Substitutions in a minibinder against a Bacillota DUF4911 domain-containing protein

The starting design was a 94-residue minibinder that laid its second and third helices against a mostly helical face of the target, a DUF4911 domain-containing protein from a Bacillota bacterium. Nothing was measured: all structures and effects on binding were predicted by a model.

Target: MSKDSNKTLYRGEAEILLSVEMSYVAPLKAFLEAEEGLFFMRVNETDKHVRLLIPREEETRARRFLRDLQKIIPFKIVSVNKSIPLN

Starting design: SEAIAEAILEIIIEVLEEAKEGGGGSKLISAALRRIFREREELLPIKYKIYSKVFEKQKEFFGKDLSEDDIIKILAEAFAEAIVEEEEEEEEQQ

On the binder's second helix, Ser26, Ile29, Ser30 and Leu33 followed the target's Ala26, Ala30, Phe31 and Ala34, while Arg34 and Arg38 met target Glu36. On the third helix, Lys47 and Tyr51 engaged target Glu35, and Tyr48 lay against the target helix bearing Phe65 and Ile72. Binder Phe55 sat between the target's helices, with Gln58 and Phe62 farther along by target Pro27. Each candidate was made from, and compared with, the best design so far, called the reference.

Candidate 1. With Tyr48Met, the binder was predicted to hold the target more firmly. The tyrosine had rested on target Phe65, Asp68 and Ile72. Methionine kept Phe65 and Asp68 but reached Leu69 in place of Ile72, suggesting that a flexible, unbranched side chain fitted this largely nonpolar patch better than a rigid ring. This candidate became the reference.

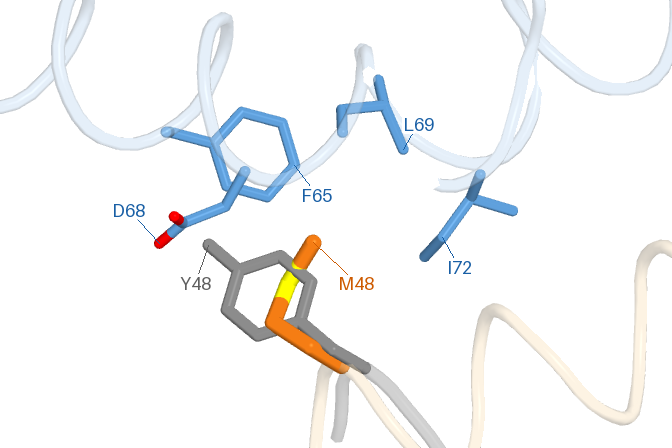
Tyr48Met beside target Phe65, Asp68, Leu69 and Ile72, with the old side chain gray, the new one orange and the target's residues blue. These views use one predicted model apiece and draw its polar contacts as dashes; the text counts only contacts that most of the models share.

Candidate 2. In predicted binding, the Ser26Ala variant was essentially unchanged. Serine had touched target Ala26, and alanine touched Ala30 as well. The hydroxyl appeared dispensable against these small nonpolar residues, but the substitution was not kept.

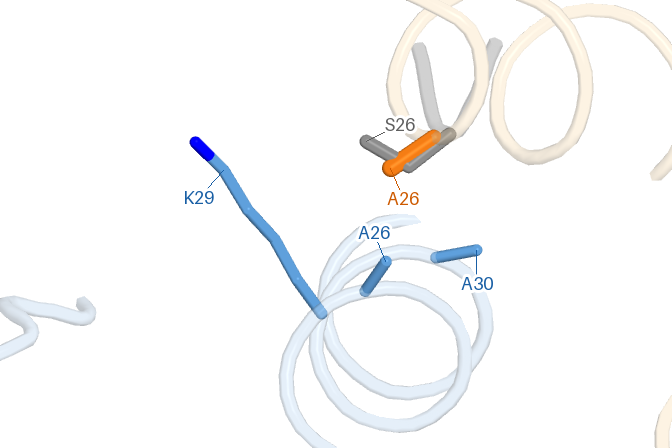
Ser26Ala beside target Ala26, Lys29 and Ala30.

Candidate 3. The Phe55His substitution seemed to hurt modelled binding badly. Phenylalanine had nestled among target Tyr24, Pro27, Phe31, Ile72, Ile73 and Pro74. Histidine retained all but Pro74, and binder Ile29 came away from target Ala30. The smaller, more polar ring was probably a poor match for such a hydrophobic pocket.

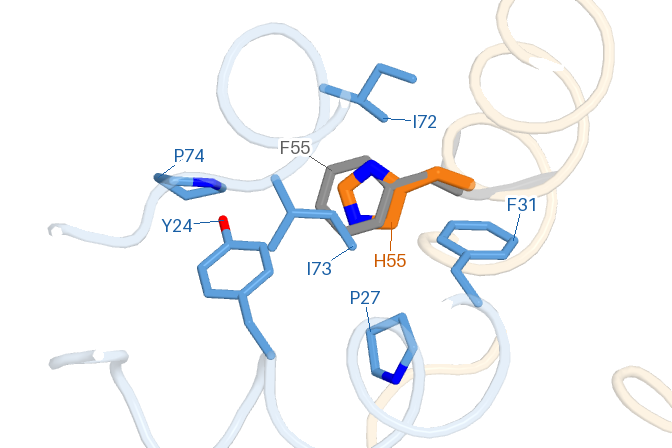
Phe55His among target Tyr24, Pro27, Phe31, Ile72, Ile73 and Pro74.

Candidate 4. With Arg34Asp and Met48Ile, the binder was expected to hold the target far less firmly. In the reference, Arg34 formed a salt bridge with target Glu36 and a hydrogen bond to the backbone of Glu33, while Met48 covered the Phe65 patch. The variant could not be placed reliably. Charge repulsion at 34 and a branched side chain at 48 were both possible causes.

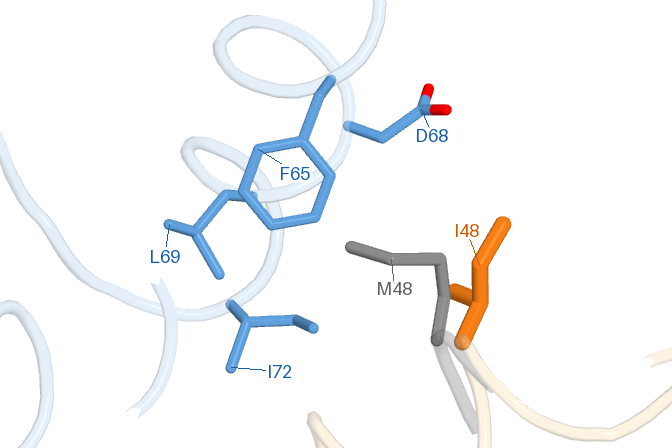
Met48Ile, overlaid on the reference pose, beside target Phe65, Asp68, Leu69 and Ile72.

Candidate 5. The Lys47Trp variant was severely impaired in computed binding. Lysine had paired with the carboxylate of target Glu35, and no dependable binding arrangement emerged for the variant. Losing the charge, adding a bulky ring, or both could have been responsible.

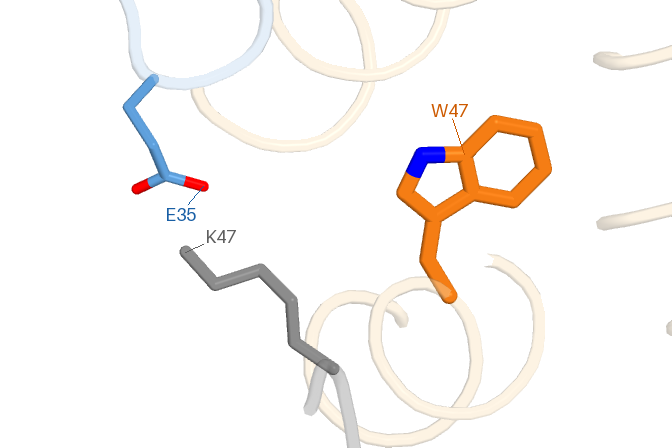
Lys47Trp, overlaid on the reference pose, beside target Glu35.

Candidate 6. Together, Arg34His and Lys47Glu seemed to hurt predicted binding greatly. They removed the positive side chains that had paired with target Glu36 and Glu35, respectively, and the model was unsure where the binder sat. An acid facing Glu35 was a plausible liability, consistent with candidate 5 in pointing to the lysine, though its share could not be separated.

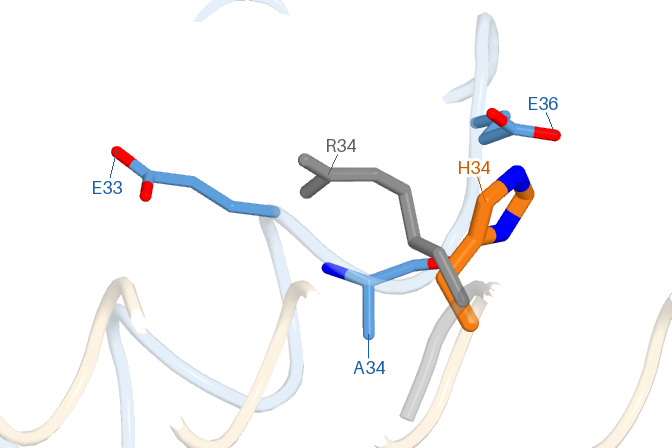
Arg34His, overlaid on the reference pose, beside target Glu33, Ala34 and Glu36.

Candidate 7. With Phe55Pro, the modelled hold on the target was much weaker. Of the pocket that phenylalanine had filled, proline reached only target Phe31, and binder Ser30 lost its hydrogen bond to the backbone of target Ala30. Proline probably left the pocket largely empty and, lacking a backbone amide hydrogen, may also have disturbed the third helix.

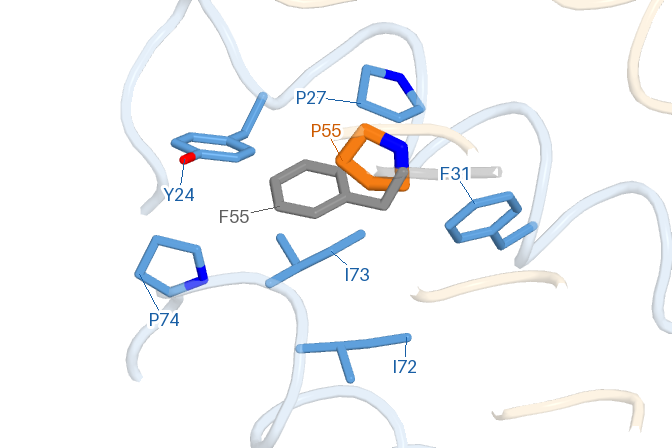
Phe55Pro among target Tyr24, Pro27, Phe31, Ile72, Ile73 and Pro74.

Candidate 8. Binding-wise, the variant with Arg34Lys and Met48Ala was predicted to be heavily impaired. Lysine stayed against target Ala34 and Glu36 without arginine's salt bridge or backbone hydrogen bond. Alanine gave up target Phe65, Asp68 and Leu69 and only grazed Ile72. The uncovered patch seemed a likely cost, although both substitutions removed interactions.

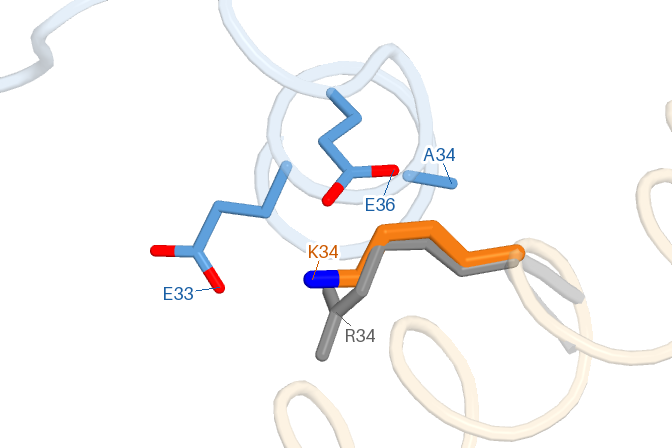
Arg34Lys beside target Glu33, Ala34 and Glu36.

Candidate 9. The combination of Arg34Glu and Phe62Leu seemed to do little to computed binding. Leucine, in the loop after the third helix, preserved the contacts with target Ser23, Tyr24 and Pro27. Glutamate lost arginine's polar interactions and put a negative charge near target Glu36. Unless leucine was compensating, position 34 was more tolerant than its contacts implied, which shifted suspicion in candidates 4, 6 and 8 toward positions 47 and 48. The reference still carried Tyr48Met alone.

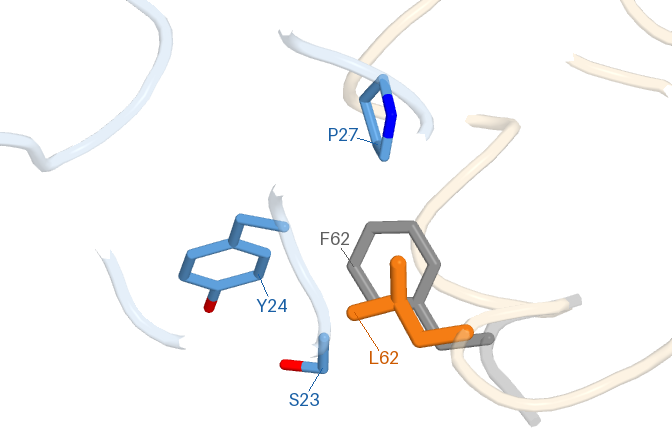
Phe62Leu beside target Ser23, Tyr24 and Pro27.

Candidate 10. With Ser52Thr, the binder was predicted to hold the target about as firmly. Either side chain leaned from the third helix onto target Ile72, so the extra methyl found no new partner. Binder Ser30 traded its hydrogen bond to the backbone of target Ala30 for contact with Glu33. The reference kept Ser52.

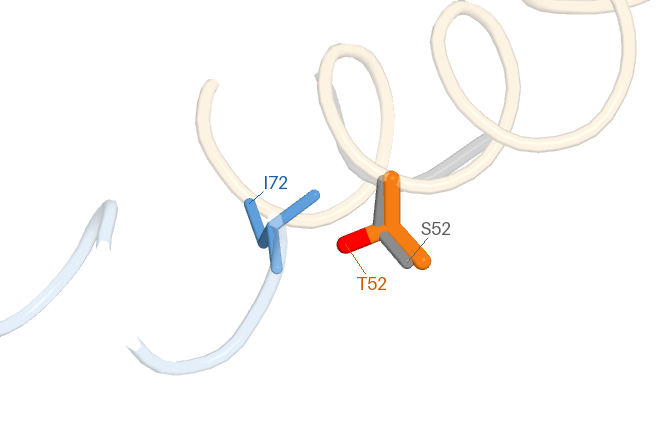
Ser52Thr beside target Ile72.

Candidate 11. The variant carrying Tyr51Trp and Phe55Tyr was greatly impaired in modelled binding. Tyr51 had laid its ring on target Phe31 and Phe65 while hydrogen bonding to Glu35, and Phe55 had occupied the neighbouring pocket. The variant's placement was too uncertain to read new contacts. Tryptophan may have been too large at 51, or the added hydroxyl at 55 costly to bury.

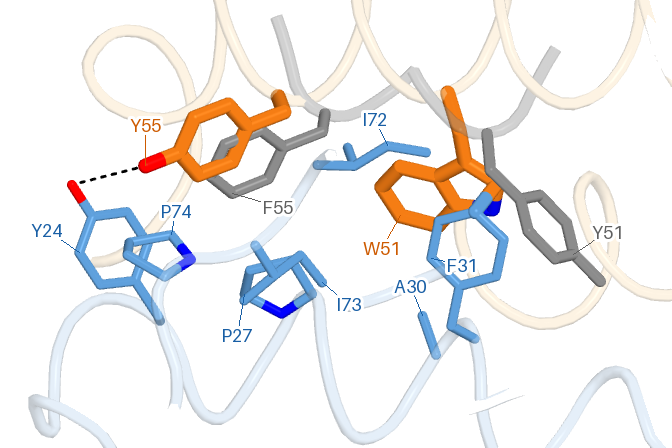
Tyr51Trp and Phe55Tyr with target residues including Tyr24, Pro27, Phe31 and Ile72.

Candidate 12. Ser30Ala with Phe55Arg seemed to hurt predicted binding severely. Alanine removed the hydroxyl from a residue that had hydrogen bonded to the backbone of target Ala30 and Ala34, while arginine put a charge at the position serving the hydrophobic pocket. No trustworthy complex was obtained. Earlier results made arginine the likelier cause, but neither substitution was tried alone.

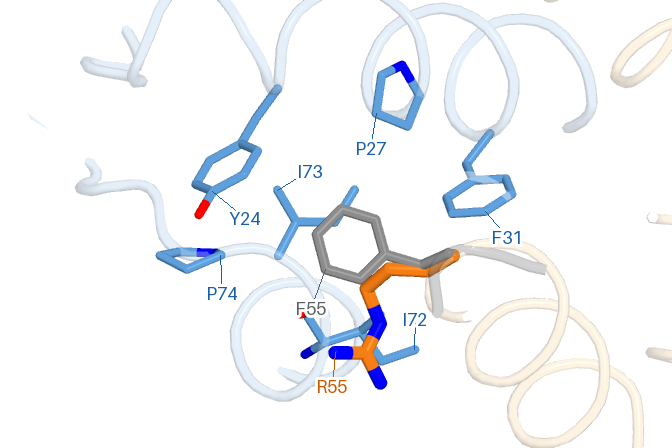
Phe55Arg, overlaid on the reference pose, among target Tyr24, Pro27, Phe31, Ile72, Ile73 and Pro74.

Candidate 13. With Leu33Met and Phe55Trp, the computed hold on the target was about as firm as before. Methionine kept leucine's contacts with target Phe31 and Ala34 and added Ala30. Tryptophan touched the same pocket residues as phenylalanine and hydrogen bonded to the backbone of target Ile72. The pocket apparently accepted a larger aromatic whose polar group found a partner, but the added contacts brought no clear gain, and neither substitution was kept.

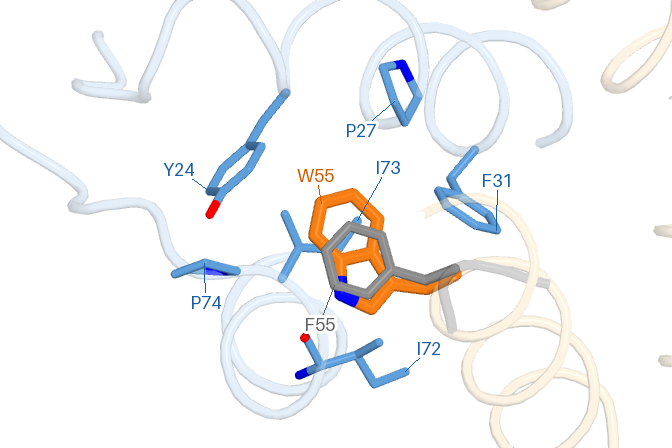
Phe55Trp among target Tyr24, Pro27, Phe31, Ile72, Ile73 and Pro74.

Candidate 14. In predicted binding, the variant with Gln58Met and Lys59Met was improved. Near the end of the third helix, glutamine had touched only target Pro27, and lysine had no lasting partner. Met58 reached target Ala26 as well as Pro27, and Met59 settled on Tyr24 and Pro27, which binder Phe62 relinquished. Nonpolar side chains probably covered this surface better, though the gain could be assigned only to the pair. Both joined Met48 in the new reference.

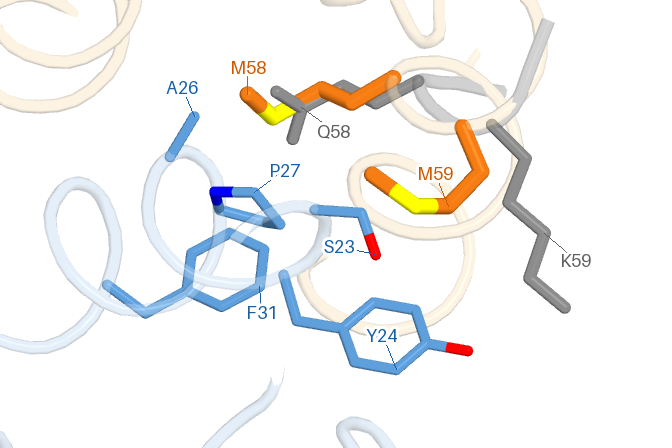
Gln58Met and Lys59Met beside target Ser23, Tyr24, Ala26, Pro27 and Phe31.

Candidate 15. Lys47Arg with Tyr51Lys seemed to hurt modelled binding. Arginine, although positive, did not maintain the salt bridge to target Glu35. Lysine at 51 kept target Phe31 but lost Phe65 and the hydrogen bond to Glu35, and binder Met48 shifted from target Phe65 and Leu69 toward Ile72. New hydrogen bonds from binder Ser26 and Ser30 to the target backbone apparently did not make up the difference.

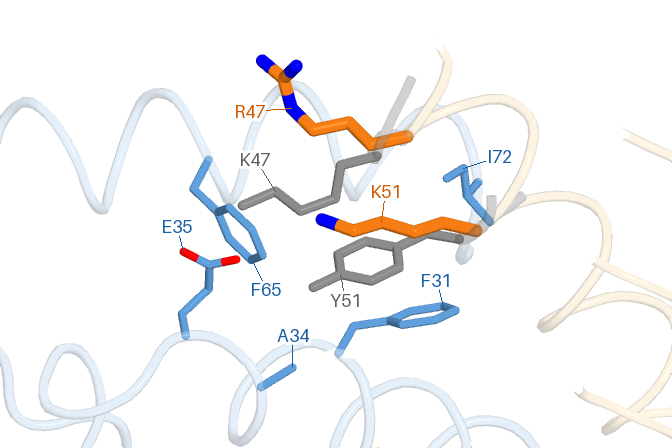
Lys47Arg and Tyr51Lys beside target Phe31, Ala34, Glu35, Phe65 and Ile72.

Candidate 16. With Ser30His and Met48Trp, the binder was predicted to hold the target far less firmly. Histidine replaced serine's hydrogen bonds to the backbone of target Ala30 and Ala34 with bonding to Glu33. Tryptophan kept methionine's partners and added target Ile72. Elsewhere, binder Leu33 left target Ala34, and binder Tyr51 lost its hydrogen bond to Glu35. One or both larger residues may have pushed their neighbours off the target.

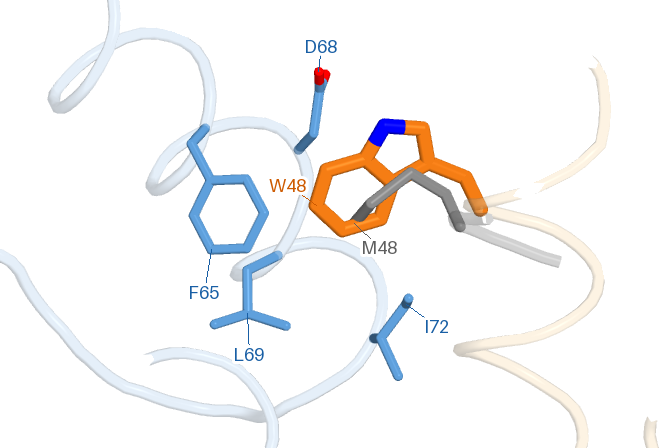
Met48Trp beside target Phe65, Asp68, Leu69 and Ile72.

The best design overall was candidate 14, carrying Tyr48Met, Gln58Met and Lys59Met. It was predicted to bind far better than the starting design, and its interface was modelled with confidence.

Final design: SEAIAEAILEIIIEVLEEAKEGGGGSKLISAALRRIFREREELLPIKMKIYSKVFEKMMEFFGKDLSEDDIIKILAEAFAEAIVEEEEEEEEQQ

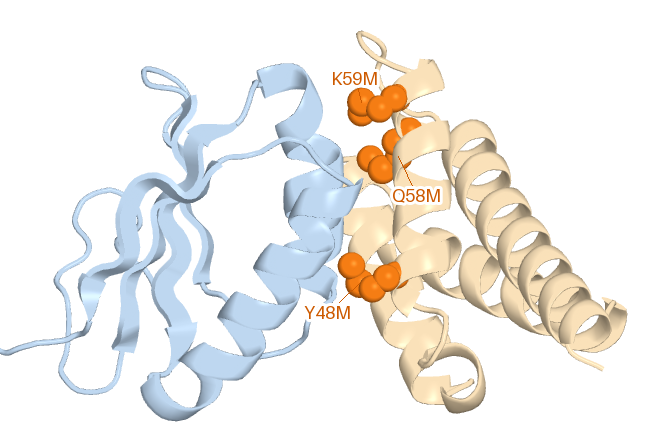
The final complex, with the target pale blue, the binder pale orange and the side chains from Tyr48Met, Gln58Met and Lys59Met as orange spheres.

For this target, the predictions favored a binder whose third helix covered the nonpolar surface from target Tyr24 and Pro27 across Phe31 to Phe65 and Leu69. Binder position 55 called for a large hydrophobic aromatic: phenylalanine served, as did tryptophan alongside Met33. Histidine and proline fared much worse there, as did pairs containing tyrosine or arginine. Methionine was preferred at 48, where branched, tiny or bulky replacements all belonged to much poorer pairs, and jointly at 58 and 59.

At the polar edge, the predictions favored keeping binder Lys47 and Tyr51 on target Glu35 and, more tentatively, a small hydrogen-bonding serine at 30. Binder positions 26 and 52 tolerated conservative substitutions, and 34 and 62 tolerated a joint one. The changes to avoid appeared to be those that emptied the central pocket, buried an unpartnered polar group in it, or abandoned Glu35. Extra contacts alone did not ensure better predicted binding.